Engineer: The target is a bacterial HEAT repeat domain-containing protein: MKTTLSAALICLFLSTPAMSRPLDPAPLDASQFNLGLVGFAGEISPAERHLEAMLRRPEANAVLLSVIDDPRRSPVAKLYALCGLKRMGSGGYEAALVKLRGFEGQVSVMLGDQMFQEDIREAADRIENLECSEGG

The starting nanobody is: QVQLVESGGGMVQPGGSLRLSCAASGFSVSDYSMSWVRRAPGKGPEWVSYITKRSSQQLYADSVKGRFTISRDNAKNTLYLQMNSLKPEDTALYYCARSWFSKHMRKYWGQGTQVTVSS

Structure prediction before any mutation:
Amino acid sequence: MKTTLSAALICLFLSTPAMSRPLDPAPLDASQFNLGLVGFAGEISPAERHLEAMLRRPEANAVLLSVIDDPRRSPVAKLYALCGLKRMGSGGYEAALVKLRGFEGQVSVMLGDQMFQEDIREAADRIENLECSEGG
Amino acid sequence: QVQLVESGGGMVQPGGSLRLSCAASGFSVSDYSMSWVRRAPGKGPEWVSYITKRSSQQLYADSVKGRFTISRDNAKNTLYLQMNSLKPEDTALYYCARSWFSKHMRKYWGQGTQVTVSS
């Protein structure tokens, strides 16, 4: 009776560590703040897809917090960062929410096939109350 | 438990008016942005109107702008849609919904109230 001990683990070896690029929040500076499926095609926006990719990285929390405080980042990027902080259950979420509630101005959003302007504070309240839940 | 109950629908002639109500329980409407959505026969859901949490903004689909008015009464925990100058194409089952484009839309919709506009 022949027993092979080596077969189970070799073909599933994890990739060697590769040089990873620094986590880049710039794609969060989109022209619109859209969450979930938009348009008739029902697609997640490129910025939200980028946010989802960022959340798989261990440095995400620190980078998203830096977006909140960086005056060069747009209100749209800051709203995506707030969403990411909420989804990961970040301890910095509440402070970030308070900061966004202090901003004035509007962001573009899509409703159906029409584009509208929404107050930044109203968009932050949508995140706080219903959207961007942990794990989801 | 979150519940939304729509009422105020009915049959009306073109040019007529109706006021829809959406009674909420299990949450406070003052804590959320709110929407009206409609579903015409054989069609998917169509967004109609949206009111922000602070009631600072009210938004309307182009097809109803100028004819419909969204409002809320936080003391009565109720959302309203005043519908004027009704047209046959406004015939639909009308739902209120909590939030915007919630990916859990059916979870937060009521059963709807039917509006039928015909001569």

How does it sit?

Analyst: All structures and binding effects here are computed, not measured. Numbering runs sequentially along each chain, without an antibody scheme. CDR2 meets the target's helical Glu122 and Asp125 and the strand from Gln117 to Asp119. Binder Trp47, Leu59 and Trp100 cover a hydrophobic strand patch formed by target Val109, Leu111 and Phe116, while CDR1 and CDR3 share target Leu130.

Engineer: What does S33Q/S99F do?

Analyst: It is predicted to be neutral, so the start remains the parent. In CDR1, Gln33 rests against target Arg126, which serine only grazed, and hydrogen-bonds to target Asn129. In CDR3, Phe99 extends serine's contact with target Leu130 to Glu131. Binder Lys53 loses its salt bridge to target Asp125, perhaps cancelling those gains.

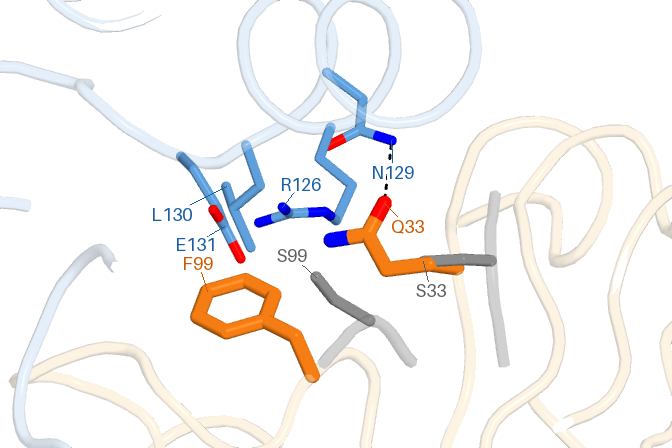
S33Q/S99F near target Arg126, Asn129, Leu130 and Glu131, with old side chains gray, new ones orange and target residues blue. Each close-up shows one of several predicted models, with close polar atoms joined by dashes; the discussion ignores those that don't recur across predictions.

Engineer: And Y50R/Y108N?

Analyst: This design is predicted to bind worse. CDR2's Tyr50 touches target Leu111 and hydrogen-bonds to Glu118; arginine does neither and brings positive charge near target Arg126. In CDR3, the smaller Asn108 nearly loses tyrosine's contact with target Leu130. Either substitution could be responsible.

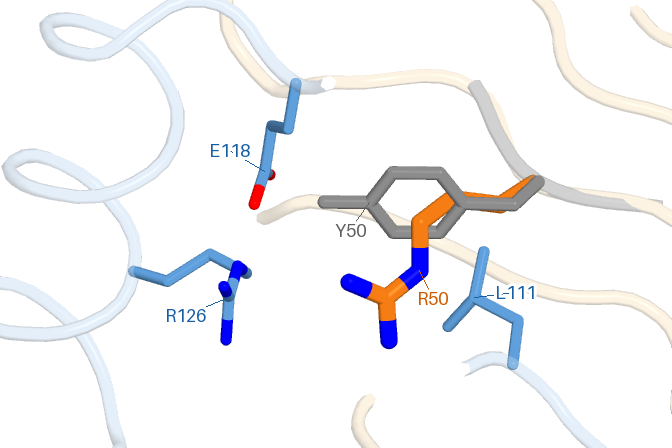
Y50R with target Leu111, Glu118 and Arg126.

Engineer: What about S55R/F101W/Y108M?

Analyst: The combination is predicted to be deleterious. In the parent, Ser55 grazes target Glu122, Phe101 has no consistent partner, and Tyr108 lies against target Leu130. The variant cannot be placed reliably, so contacts don't explain the loss.

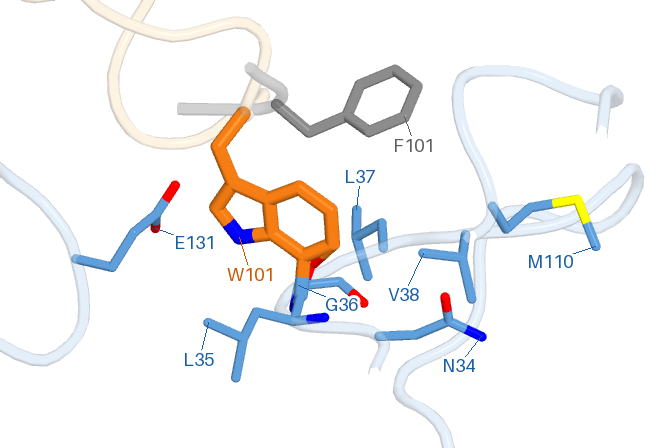
F101W with target Asn34 through Val38, Met110 and Glu131.

Engineer: How does Y32P/R54Y/F101Y fare?

Analyst: It is predicted to bind worse. Pro32 gives up tyrosine's packing against target Asn129 and Leu130. Tyr54 touches target Arg121 and Glu122 but lacks arginine's salt bridge to Asp125, and Tyr101 makes only glancing contacts. The whole binder shifts, making blame hard to assign.

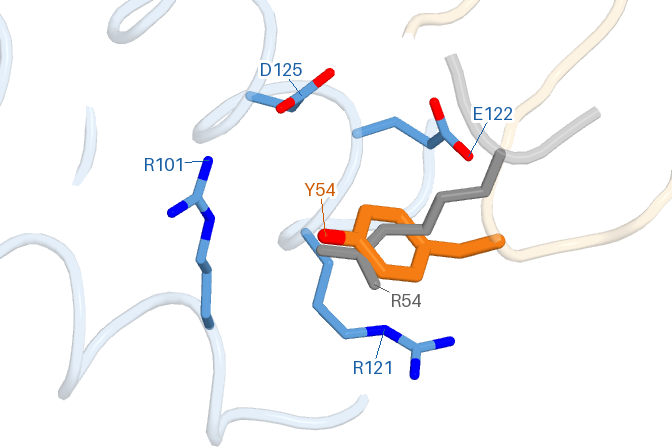
R54Y with target Arg101, Arg121, Glu122 and Asp125.

Engineer: What happens with S99G/W100F?

Analyst: This CDR3 pair is predicted to be beneficial, and the design becomes the parent. Phe100 keeps tryptophan's contacts with target Val109, Leu111 and Arg126 but drops Glu118, while Gly99 largely releases target Leu130. A smaller ring beside a flexible glycine may settle more comfortably, though the contacts alone don't explain the gain.

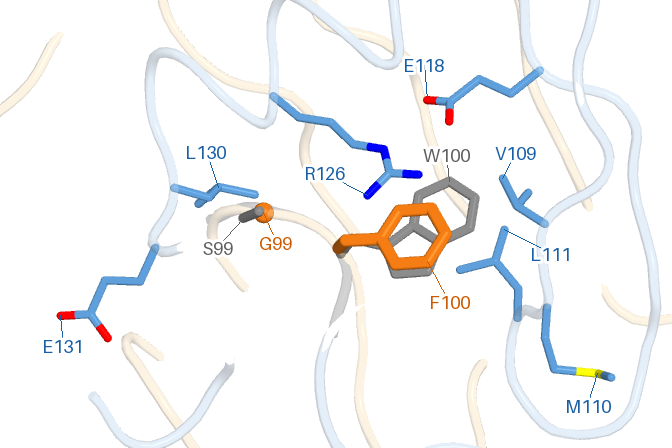
S99G/W100F with target Val109, Leu111, Glu118, Arg126 and Leu130.

Engineer: And D31T/K53H?

Analyst: That is predicted to bind far worse. Thr31 preserves the backbone hydrogen bond to target Asn129. His53, like lysine, contacts target Glu122 and Asp125, now hydrogen-bonding to the latter, while binder Leu59 loses target Leu111. Mostly uncharged histidine may suit the acidic helix poorly, but these modest changes hardly account for so large a drop.

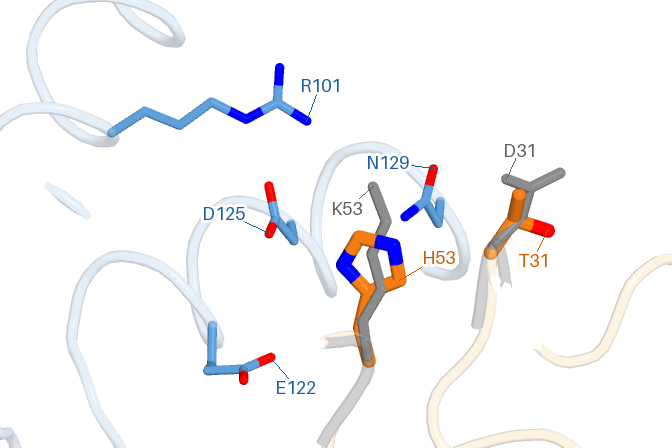
D31T/K53H with target Arg101, Glu122, Asp125 and Asn129.

Engineer: What does R54E do alone?

Analyst: It is predicted to be strongly deleterious. Binder Arg54 sits near target Arg101 and Arg121, yet packs against Glu122 and forms a salt bridge with Asp125. The variant has no dependable placement. Glutamate probably turns attraction to that acidic pair into repulsion, outweighing any benefit from the nearby arginines.

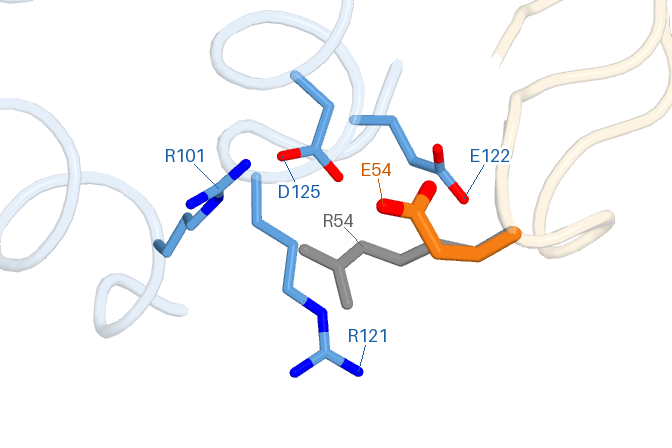
R54E overlaid on the parent's pose, with target Arg101, Arg121, Glu122 and Asp125.

Engineer: How about Y32R/R54K/L59I?

Analyst: This design is predicted to bind far worse, and its position on the target is unresolved. Lys54 keeps the charge but lacks arginine's branched hydrogen-bonding group. Arg32 replaces the ring against target Asn129 and Leu130, and Ile59 reshapes the side chain facing target Leu111 and Phe116. Their effects cannot be separated.

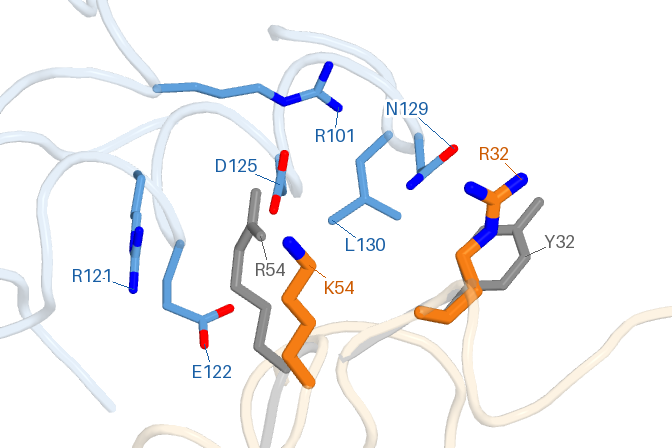
Y32R/R54K overlaid on the parent's pose, with target Glu122, Asp125, Asn129 and Leu130.

Engineer: And Q57I?

Analyst: The substitution is predicted to be strongly deleterious. CDR2's Gln57 hydrogen-bonds to the backbone of target Gln117 and Asp119 and lies against Glu118. No trustworthy complex emerges with isoleucine, whose nonpolar side chain presumably leaves that strand's polar groups unsatisfied.

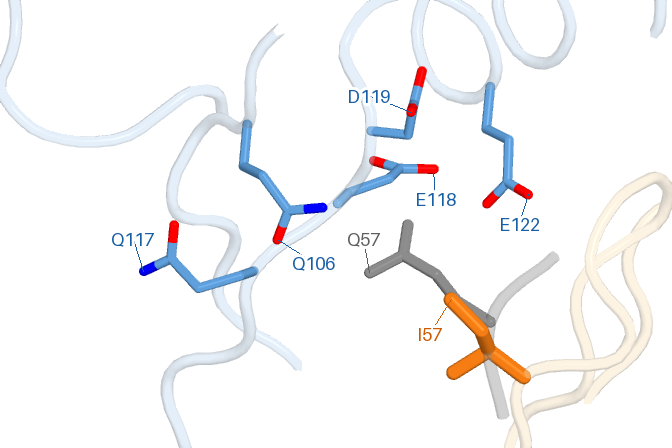
Q57I with target Gln117, Glu118 and Asp119.

Engineer: What about L59F?

Analyst: It is predicted to bind better and is carried forward. Leucine at this CDR2 position covers target Leu111 and Phe116; phenylalanine keeps both and reaches Gln117 and Glu118. The broad ring likely covers the strand surface more fully.

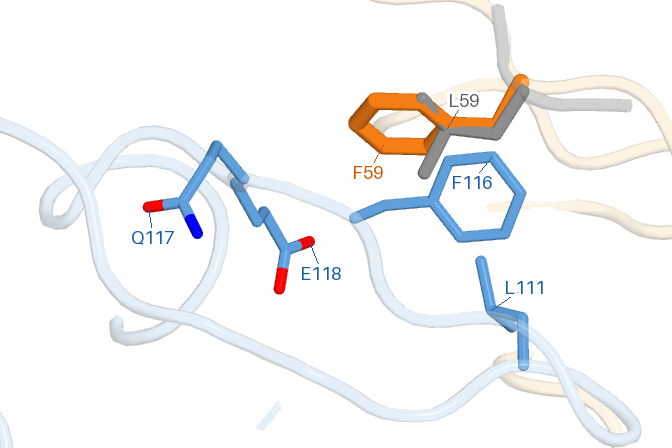
L59F with target Leu111, Phe116, Gln117 and Glu118.

Engineer: How does D31K/S56T/H104R compare?

Analyst: It is predicted to be neutral, so the parent stays. Lys31 retains the bond to target Asn129, which uses the binder's backbone. Thr56, with a hydroxyl like serine's, still hydrogen-bonds to target Glu122. CDR3's Arg104 touches target Leu37 as histidine does.

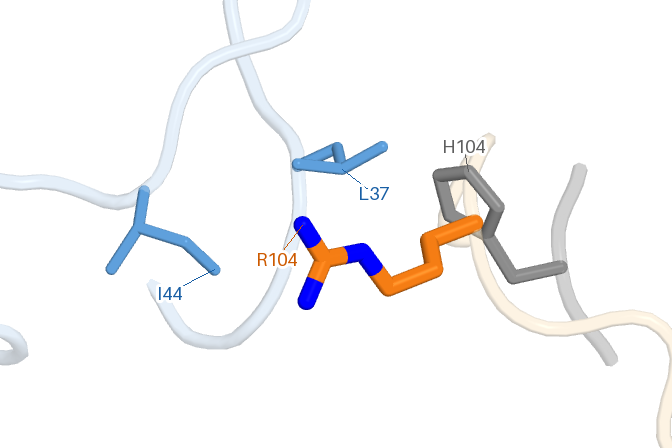
H104R with target Leu37 and Ile44.

Engineer: And S56K/Q57R?

Analyst: The pair is predicted to bind far worse. It replaces serine's hydrogen bond to target Glu122 and glutamine's to the strand backbone with long cationic side chains whose contacts cannot be modelled confidently. Precise fit may matter more here than opposite charge.

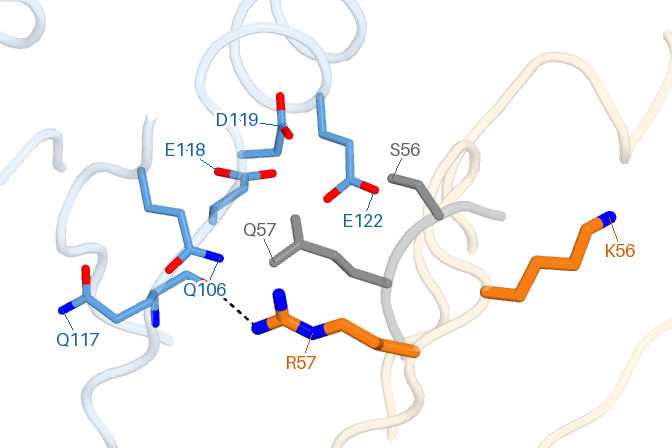
S56K/Q57R with target Gln117, Glu118, Asp119 and Glu122.

Engineer: What does F59L/H104R do?

Analyst: It is predicted to be deleterious. Returning to Leu59 surrenders target Gln117 and Glu118, consistent with the earlier single substitution. Binder Arg104 may also contribute, since this time it leaves target Leu37 and approaches the positively charged Arg87.

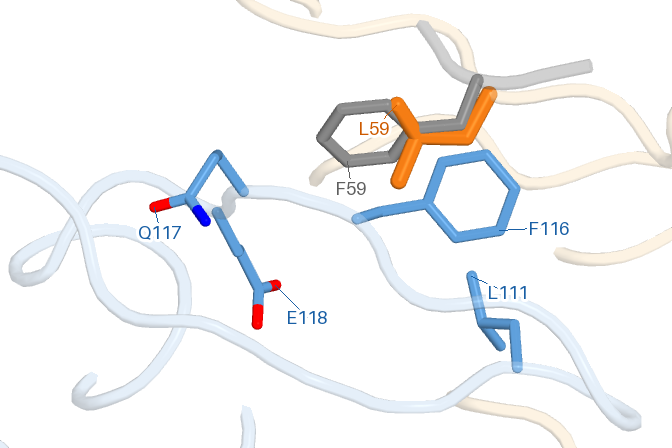
F59L with target Leu111, Phe116, Gln117 and Glu118.

Engineer: How about Q57N?

Analyst: Asparagine is predicted to bind worse. The shorter amide keeps the bond to target Asp119's backbone and adds one to its side chain, but misses Gln117's backbone. Elsewhere CDR2 gains contacts, including Lys53's salt bridge to target Asp125, while binder Phe100 loses target Val109. Glutamine's reach seems to matter alongside its polarity.

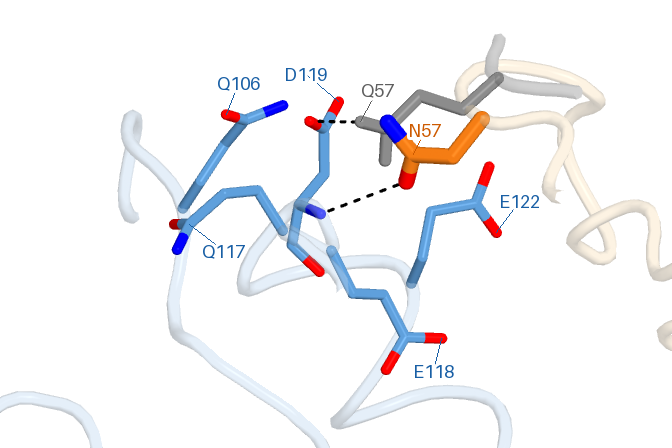
Q57N with target Gln117, Glu118 and Asp119.

Engineer: And S33G/T52S/F101P?

Analyst: This design is predicted to bind better and becomes the parent. Whereas Phe101 skims target Leu111 and Gly112, Pro101 meets Phe40 in a target loop, joined by framework Val37 and Pro45. Ser52 keeps threonine's hydrogen bond to target Glu122, and Gly33 drops a faint contact with target Arg126. Binder Lys53 regains its salt bridge, although Tyr50 loses its bond to target Glu118. Proline may shape CDR3 to accommodate Phe40, but no substitution is isolated.

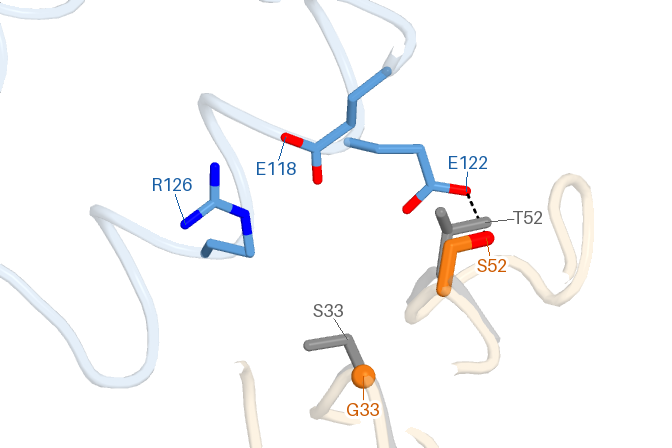
S33G/T52S with target Glu118, Glu122 and Arg126.

Engineer: Which design is best overall?

Analyst: The one carrying S33G/T52S/L59F/S99G/W100F/F101P is predicted to bind far better than the start, with a confidently modelled interface: QVQLVESGGGMVQPGGSLRLSCAASGFSVSDYGMSWVRRAPGKGPEWVSYISKRSSQQFYADSVKGRFTISRDNAKNTLYLQMNSLKPEDTALYYCARGFPSKHMRKYWGQGTQVTVSS

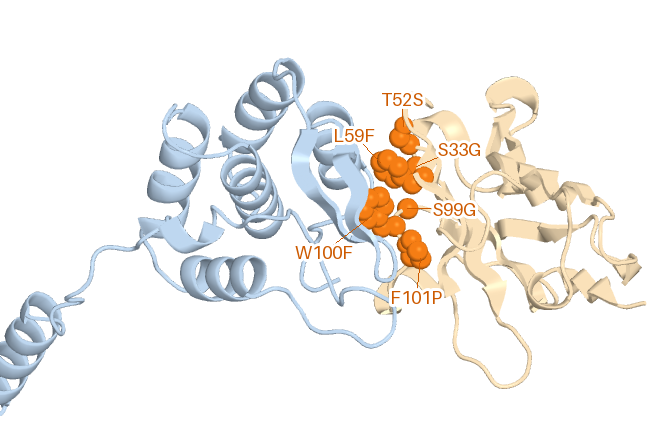
The final complex, with the target pale blue, the binder pale orange and substituted side chains as orange spheres.

Engineer: So what does this target want from a binder?

Analyst: Against the target's acidic Glu122 and Asp125, the predictions favor binder Lys53 and Arg54, with small hydroxyl side chains at 52 and 56. Along the target strand, they favor Gln57, an amide long enough to bond to the backbone of both Gln117 and Asp119.

They also favor aromatic cover, from binder Trp47, Tyr50, Phe59 and Phe100, over target Val109, Leu111 and Phe116. In the best design, binder Tyr32 meets target Leu130, Pro101 and the framework surround target Phe40, and glycines occupy 33 and 99. Evidence is clearest for positions 54, 57 and 59, where single substitutions isolate the effect.

The predictions argue against an acid at 54, a shorter or nonpolar side chain at 57, and leucine in place of Phe59. Less directly, they disfavor removing the rings at 32, 50 and 108, or crowding positions 55 to 57 with long cations merely because the nearby target surface is acidic.